Designing a minibinder for the VASP WH1 domain

The starting design is a 77-residue minibinder that lays its fourth strand against a strand of its target, the WH1 domain of dog vasodilator-stimulated phosphoprotein (VASP). All structures and binding outcomes here are computed, not measured.

Target: SETVICSSWATVMLYDDSNKRWLPAGTGPQSFSRVQIYHNPTANSFRVVGWKMQPDQQVVINCAIVRGIKYNQATPTFHQWRDARQVWGLNFGSKEDATQFAAAMASALEAL

Starting binder: MRQVTVKVKLSDELSLKFVLDLDTGIVYFFIPEGNNYEIYAFDVFDDLEEVIKDMKEDVKEASRKVVKKLRKIAEAQ

In silico complex, binder last:
Amino acid sequence: SETVICSSWATVMLYDDSNKRWLPAGTGPQSFSRVQIYHNPTANSFRVVGWKMQPDQQVVINCAIVRGIKYNQATPTFHQWRDARQVWGLNFGSKEDATQFAAAMASALEAL
Amino acid sequence: MRQVTVKVKLSDELSLKFVLDLDTGIVYFFIPEGNNYEIYAFDVFDDLEEVIKDMKEDVKEASRKVVKKLRKIAEAQ
């Protein structure tokens, strides 16, 4: 079974190149999500899962961490990366959450 | 890696932040919205008027002044 290696608070964002603007993932107004990195030790795989804490508890990201992704710490509290379909952003609630998440991401990438 | 940050205070409730990444030429532009931010990301040499077209006039004016300065910094690299 999977274990959680990191938990952070962030607004999960998707980049809209047409308007040069980051938009909140999911539906409804922008709100913080609990964002975690899961590790499957049997498969040696990792993924980012996040969901809003609003009443509907919508999952807004479920993104595999694949070998070779470029995790860009654009600012101390805003980080981004792309997968095959989308450019994901995390607007962290604090620098501490951002640092913790970046360290866990780096560990996951090193382990792959 | 290397960044230039410019903050512009338009009122007690509205402070804008621009971050130019000198390695990529990308500007990250943060506008307060409630307890969060609207976030824009564009090449410093993109057509700024297209990026800011739906913003309030005081925000547009500040953006024009800041991006003009950031373009000069980027060109000096």
């Amino acid at each position: 079974s999977e274990t959680v290696i990191c938990s952070s608070w962030a607004t999960v964002m998707l980049y809209d190149d047409s308007n040069k603007r980051w938009l909140p993932a999911g539906t409804g107004p922008q709100s913080f999500s609990r964002v975690q990195i899961y590790h499957n030790p049997t498969a040696n795989s990792f993924r980012v899962v996040g969901w809003k804490m609003q009443p509907d508890q919508q999952v807004v990201i479920n993104c595999a961490i694949v070998r070779g992704i470029k995790y860009n710490q654009a600012t101390p509290t805003f980080h981004q990366w792309r997968d095959a379909r989308q450019v994901w952003g995390l607007n962290f609630g604090s620098k501490e959450d951002a640092t913790q998440f970046a360290a866990a991401m780096a560990s996951a990438l090193e382990a792959l | 890696m290397r960044q230039v940050t410019v903050k512009v205070k338009l009122s007690d409730e509205l402070s804008l932040k621009f971050v130019l990444d000198l390695d990529t030429g990308i500007v990250y532009f943060f506008i307060p919205e409630g307890n969060n931010y609207e976030i824009y990301a564009f090449d410093v040499f993109d057509d700024l008027e297209e990026v800011i077209k739906d913003m309030k006039e005081d925000v547009k004016e500040a953006s024009r002044k800041v991006v003009k300065k950031l373009r000069k910094i980027a060109e000096a690299q």

Binder Ile39 and Ala41 form backbone hydrogen bonds with target Trp22 and Lys20, respectively, and rest against aromatic side chains. Binder Glu38 and Tyr40 meet target Arg21, while the other strands reach target Ala74 and Thr75. Each trial mutates the best binder so far, called the reference.

Trial 1. Following p.Phe42Glu, how does binding compare with the reference? Prediction: It is far worse. Phe42 lies against target Lys20, and with glutamate there is no reliable bound arrangement. A complementary charge apparently cannot replace a ring along the lysine's hydrocarbon stem.

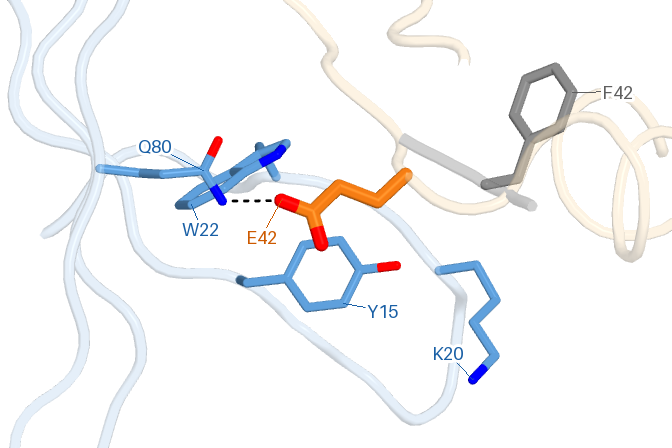
The site of p.Phe42Glu, with the old side chain gray, the new one orange, and target Tyr15, Lys20, Trp22 and Gln80 blue. Throughout, dashed lines are the polar contacts of just the one model drawn; some don't hold up in repeat predictions, and the text doesn't count them.

Trial 2. What is the verdict on p.Ile39Val + p.Tyr40Gln? Prediction: Strongly detrimental. Ile39 nestles against target Trp22, Phe78 and Asn91, and Tyr40 against target Arg21. The mutant cannot be placed with confidence. Both mutations remove nonpolar surface, so either could be responsible.

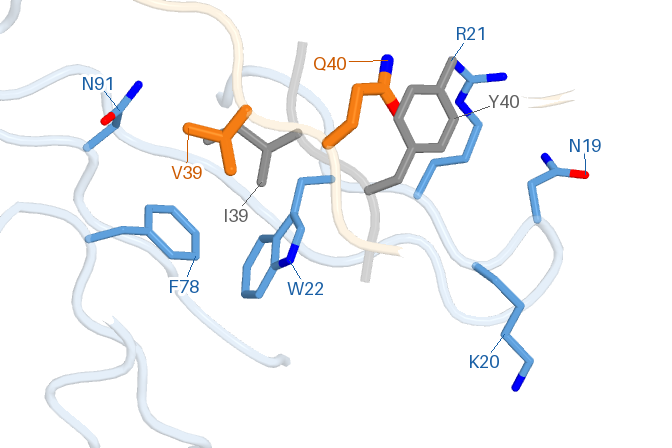
The sites of p.Ile39Val + p.Tyr40Gln, with target Arg21, Trp22, Phe78 and Asn91.

Trial 3. Briefly, what does p.Tyr28Phe + p.Glu38Ser + p.Ala41Gln do to binding? Prediction: It improves it greatly, and this becomes the reference. Gln41 keeps alanine's backbone bonds while adding hydrogen bonds to target Trp22 and Gln80. Phe28 trades a hydrogen bond to target Gln80 for packing against it and Phe78. Ser38 hydrogen-bonds to target Arg21, whose salt bridge passes to binder Glu33. Glutamine's longer reach looks useful, but this trial cannot apportion credit.

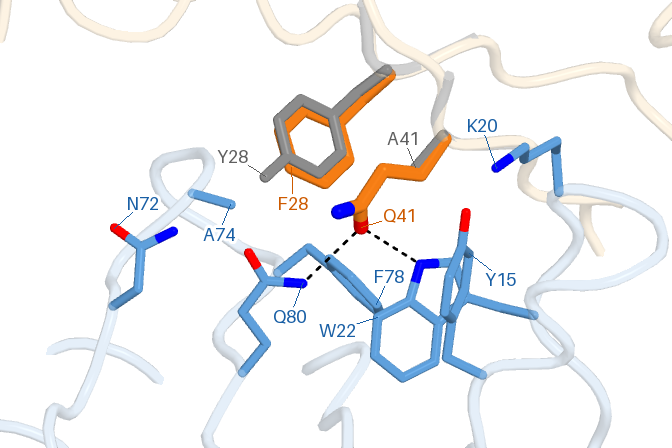
The sites of p.Tyr28Phe + p.Ala41Gln, with target Tyr15, Trp22, Phe78 and Gln80.

Trial 4. Would p.Val6Ile + p.Gln41Glu hurt binding? Prediction: Yes, severely. Position 6 stays off the interface. Glu41 keeps the hydrogen bonds but loses packing against target Trp22, and binder Phe42 and Val51 release target Lys20. Placing a charge beside aromatic rings may be the cost, though Ile6 could contribute.

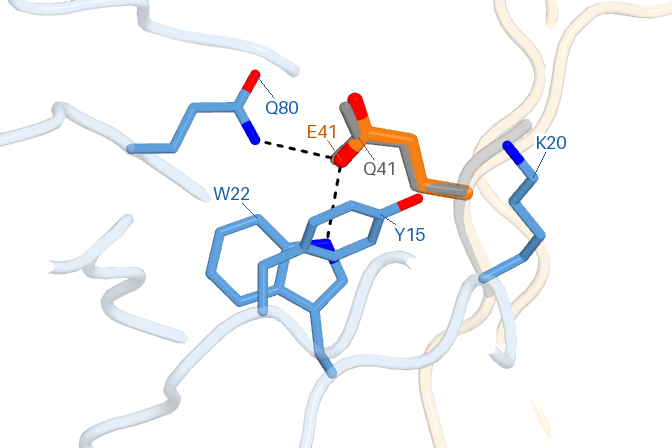
The site of p.Gln41Glu, with target Tyr15, Lys20, Trp22 and Gln80.

Trial 5. Following p.Met1Phe + p.Ser38Glu + p.Tyr40Gln, how does the binder compare? Prediction: It binds far worse than the reference. Met1 only grazes the target, whereas Ser38 and Tyr40 engage target Arg21. No dependable complex emerges, and losing the Tyr40 ring is one plausible cause.

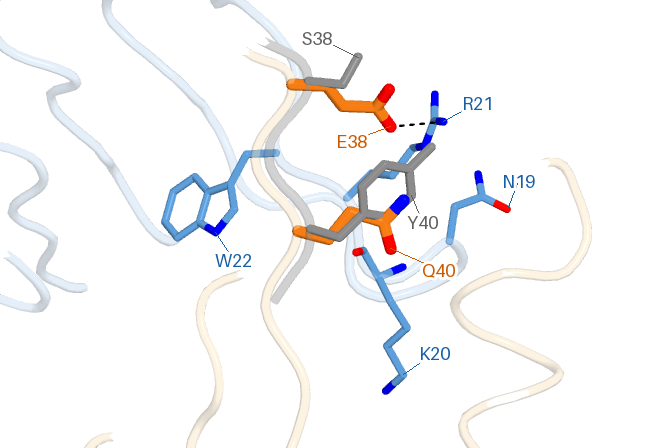
The sites of p.Ser38Glu + p.Tyr40Gln, with target Asn19, Lys20, Arg21 and Trp22.

Trial 6. The verdict on p.Asn36Thr? Prediction: Neutral. Threonine keeps asparagine's contact with target Gln30 and adds a hydrogen bond. Such a bond to a loop may merely replace one to water.

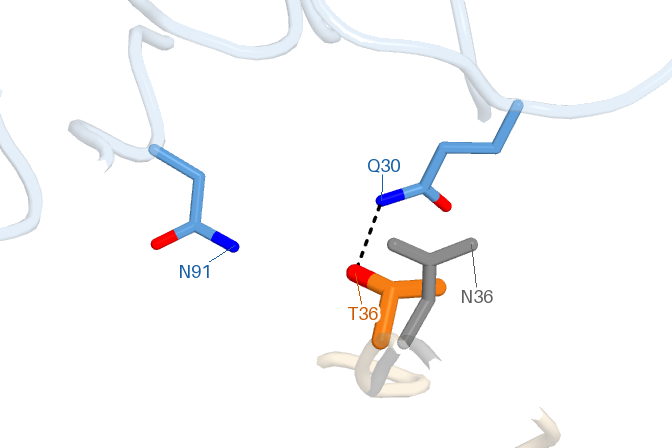
The site of p.Asn36Thr, with target Gln30 and Asn91.

Trial 7. In brief, how does p.Ile39Val + p.Phe42Gly + p.Val51Gln affect binding? Prediction: It impairs it greatly. Val39 no longer reaches target Asn91, and Gly42 loses target Lys20, which Gln51 still touches. New contacts around target Thr75 and Phe78 seemingly cannot offset the trimmed side chains, and glycine may also loosen the strand.

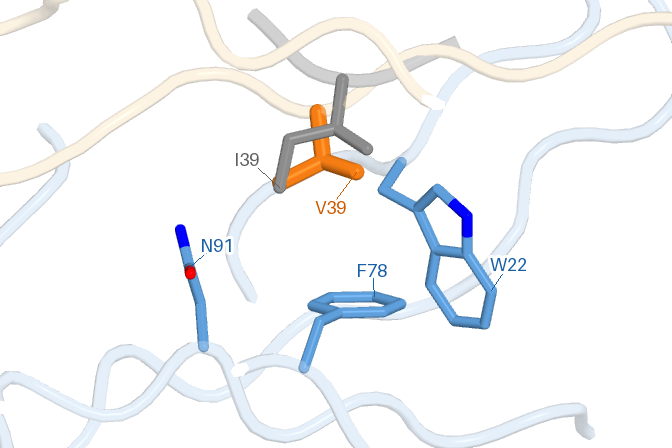
The site of p.Ile39Val, with target Trp22, Phe78 and Asn91.

Trial 8. Would p.Ser38Glu weaken binding? Prediction: No, it likely has no real effect. Glu38 forms a salt bridge with target Arg21 as binder Glu33 loses its own, so the arginine appears simply to change partners.

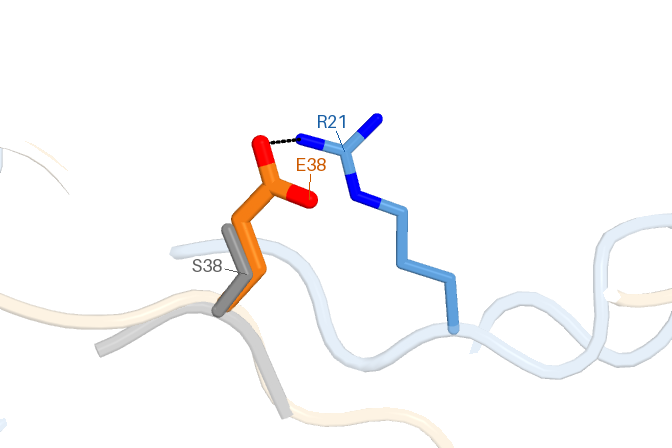
The site of p.Ser38Glu, with target Arg21.

Trial 9. With p.Tyr37Phe, how does the binder measure up to the reference? Prediction: It binds comparably. Either ring only skims target Gln30, suggesting that the hydroxyl does little here. Binder Glu33 and Ser38 lose their bonds to target Arg21 without evident cost.

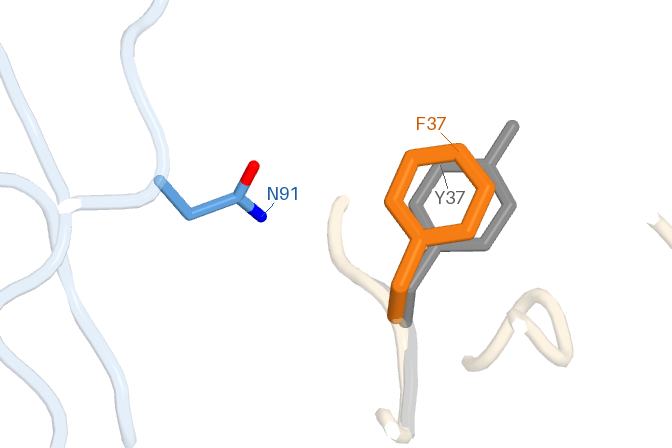
The site of p.Tyr37Phe, with target Asn91.

Trial 10. What is the verdict on p.Met1Val? Prediction: Neutral. Met1 brushes target Gln73 and Ala74, and valine makes no lasting contact. The end of the chain probably has little to lose.

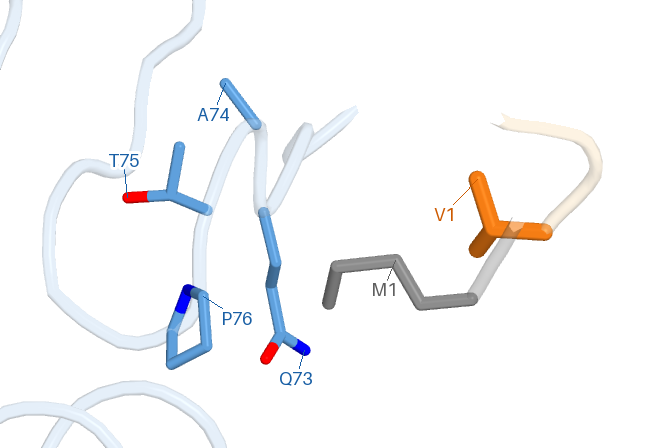
The site of p.Met1Val, with target Gln73, Ala74, Thr75 and Pro76.

Trial 11. Briefly, what does p.Ile39Glu do to binding? Prediction: It impairs it sharply. Isoleucine's fit against target Trp22, Phe78 and Asn91 gives way to an uncertain placement. This largely aromatic patch presumably cannot repay a carboxylate for shedding its water.

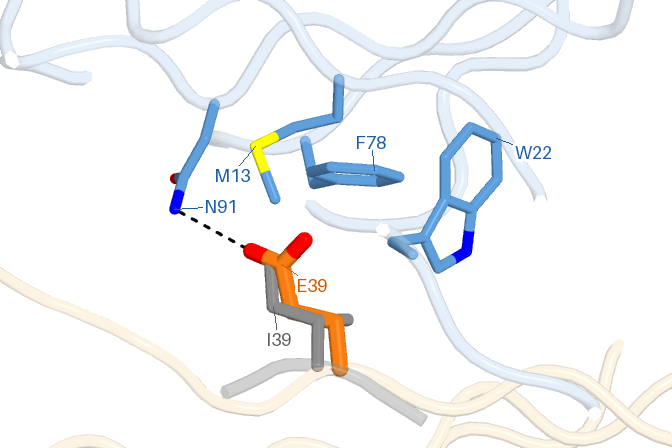
The site of p.Ile39Glu, with target Met13, Trp22, Phe78 and Asn91.

Trial 12. Would p.Val19Asn + p.Tyr40Trp hurt the binder's hold? Prediction: No, it should stay about the same. Position 19 remains at the fringe, near target Thr75. Trp40 preserves the packing against target Arg21 and extends to Lys20, suggesting that another aromatic ring can do tyrosine's job.

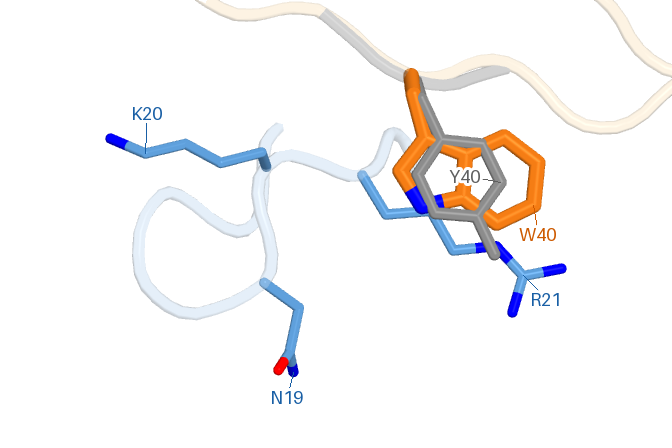
The site of p.Tyr40Trp, with target Asn19, Lys20 and Arg21.

Trial 13. Following p.Gln3Tyr + p.Phe28Ile + p.Tyr40Asp, how does binding compare? Prediction: It is far worse. In the reference, Gln3 bonds to the backbone of target Ala74, Phe28 covers target Ala74, Phe78 and Gln80, and Tyr40 leans on target Arg21. With all of them replaced, the binder's position is unreliable and no single cause stands out.

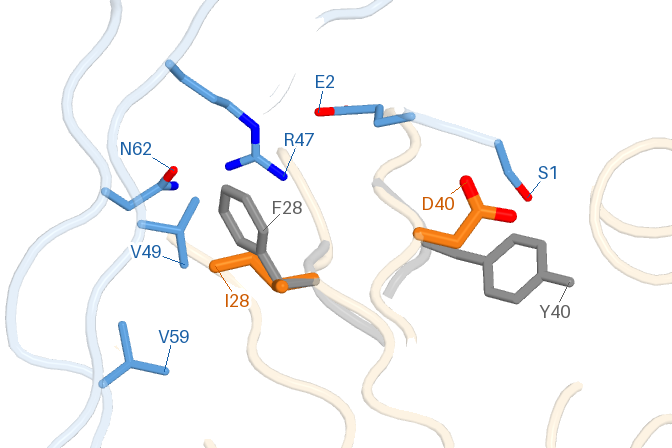
The sites of p.Phe28Ile + p.Tyr40Asp, with the old binder overlaid on the new pose and target Arg47, Val49, Val59 and Asn62 drawn.

Trial 14. The verdict on p.Gln3Asp + p.Leu14Thr + p.Ser38Glu? Prediction: Slightly detrimental. Asp3 loses the bond to target Ala74, Glu38 hardly reaches target Arg21, and position 14 stays off the interface. Because p.Ser38Glu alone is neutral, the missing Gln3 bond is a reasonable suspect.

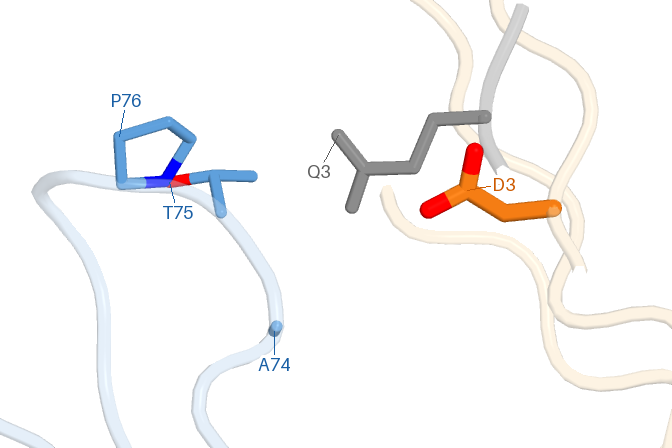
The site of p.Gln3Asp, with target Ala74, Thr75 and Pro76.

Trial 15. In short, how does p.Gln3Leu + p.Gln41Tyr affect binding? Prediction: It impairs it greatly. No convincing complex forms. Leucine's side chain cannot hydrogen-bond to target Ala74, and tyrosine may be too bulky for glutamine's place by target Trp22 and Gln80.

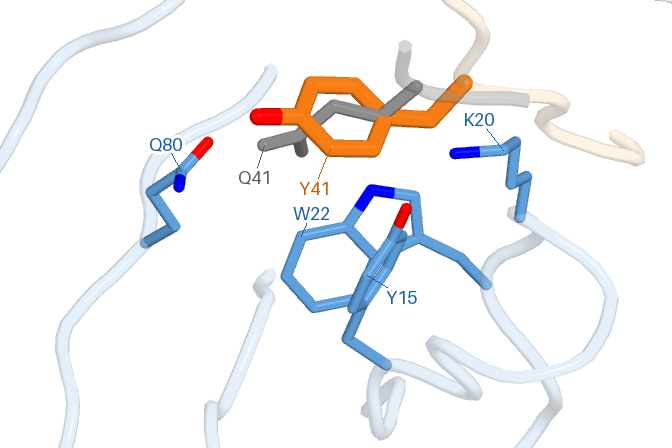
The site of p.Gln41Tyr, with target Tyr15, Lys20, Trp22 and Gln80.

Trial 16. Would p.Ile39Tyr + p.Gln41Leu hurt binding? Prediction: Yes, badly. The binder has no trustworthy placement. Tyr39 may crowd the patch that isoleucine fits, while Leu41 lacks the amide that bonds to target Trp22 and Gln80.

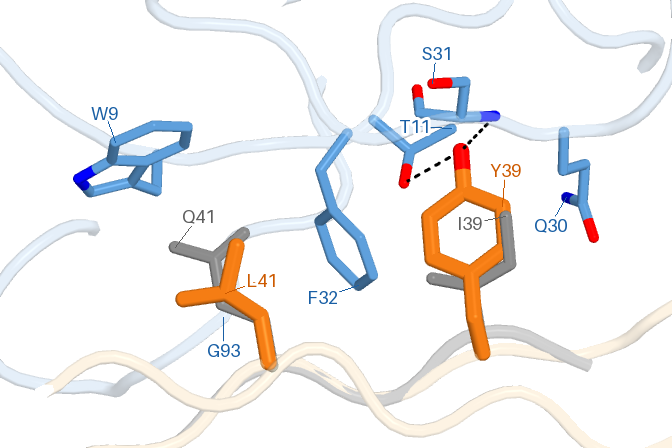
The sites of p.Ile39Tyr + p.Gln41Leu, with the old binder overlaid on the new pose and target Trp9, Thr11, Gln30 and Phe32 drawn.

Trial 17. Following p.Phe28Tyr + p.Ser38Glu, how does the binder compare with the reference? Prediction: It binds better and becomes the reference. Tyr28 touches target Thr75 instead of Gln80, Glu38 regains the salt bridge to target Arg21, and binder Phe30 meets target Phe78. Since p.Ser38Glu alone is neutral, tyrosine or the pairing probably supplies the gain. Both mutations restore starting residues, which isolates p.Ala41Gln as the source of the large predicted gain over the start.

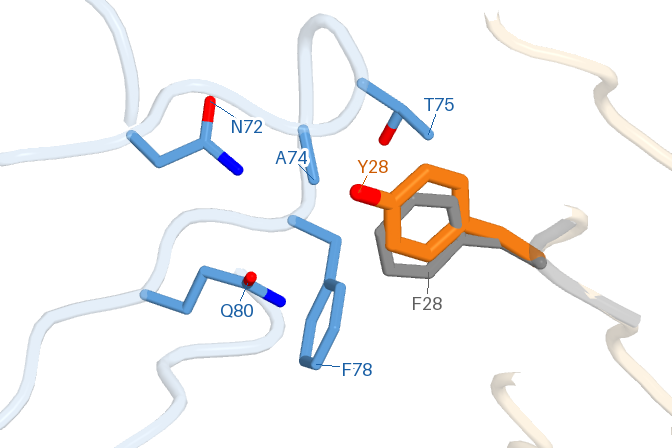
The site of p.Phe28Tyr, with target Asn72, Ala74, Thr75, Phe78 and Gln80.

Trial 18. What is the verdict on p.Met1Ser + p.Thr5Val + p.Tyr37Phe? Prediction: Neutral. Ser1 gives up contact with target Gln73, position 5 stays clear of the target, and Phe37 loses a backbone hydrogen bond with target Gln30. These contacts may be dispensable, or offset by a new bond from binder Tyr28 to target Asn72.

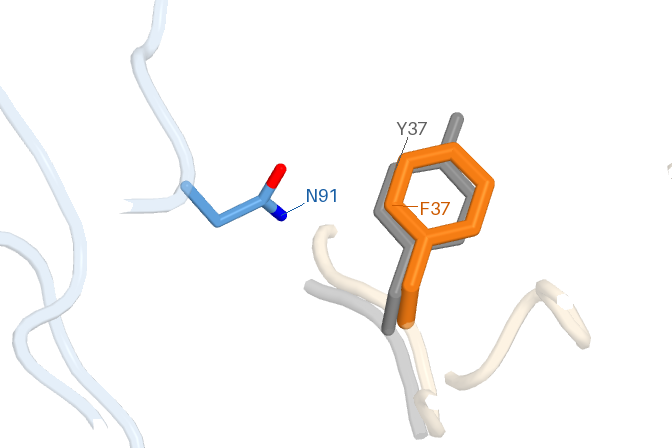
The site of p.Tyr37Phe, with target Asn91.

Trial 19. Briefly, what does p.Pro32Tyr do to binding? Prediction: It improves it slightly, and the mutation is kept. Neither residue makes steady contact with the target. However, binder Tyr37 gains a hydrogen bond to target Thr11 and packing against Met13, and binder Tyr28 bonds to target Asn72 while leaving Thr75. Removing proline from the third strand may let its neighbours settle differently.

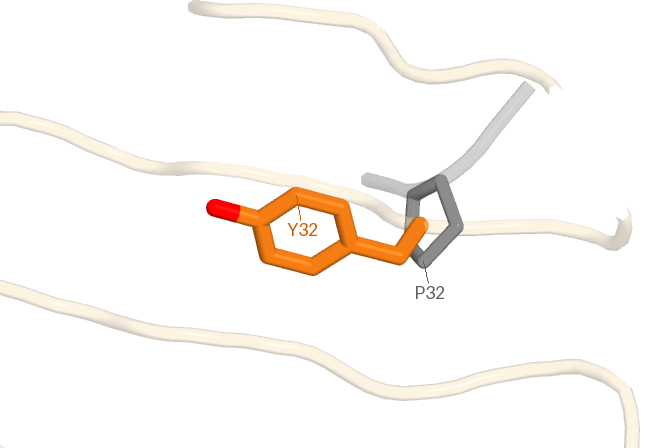
The site of p.Pro32Tyr, with no target residue near enough to draw.

The best design overall carries p.Pro32Tyr + p.Ala41Gln. Its modelled interface is confident, and it is predicted to bind far better than the start.

Final binder: MRQVTVKVKLSDELSLKFVLDLDTGIVYFFIYEGNNYEIYQFDVFDDLEEVIKDMKEDVKEASRKVVKKLRKIAEAQ

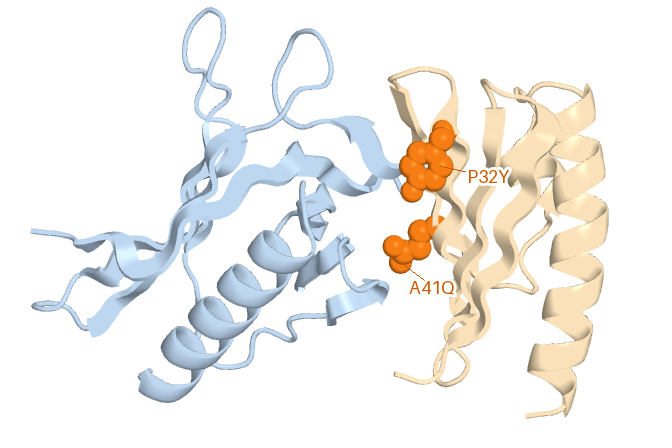
The whole final complex, with the target pale blue, the binder pale orange, and the side chains changed by p.Pro32Tyr + p.Ala41Gln as orange spheres.

What does this target want from a binder? The predictions favor a strand paired with the backbone of target Lys20 and Trp22, with binder positions 39 to 42 carrying the interface. They favor isoleucine at 39 against target Trp22 and Phe78, an aromatic ring at 40 along target Arg21, glutamine at 41 bonding to target Trp22 and Gln80, and phenylalanine at 42 against target Lys20. Binder Tyr28 with Glu38 adds support, as perhaps does Gln3, and Tyr32 helps a little, apparently indirectly. Binder positions 1, 36 and 37 tolerate modest changes. The predictions argue against acidic residues anywhere from 39 to 42, and against designs that shrink the packing side chains there or put tyrosine or leucine at 41, though much of that evidence comes from combined mutations.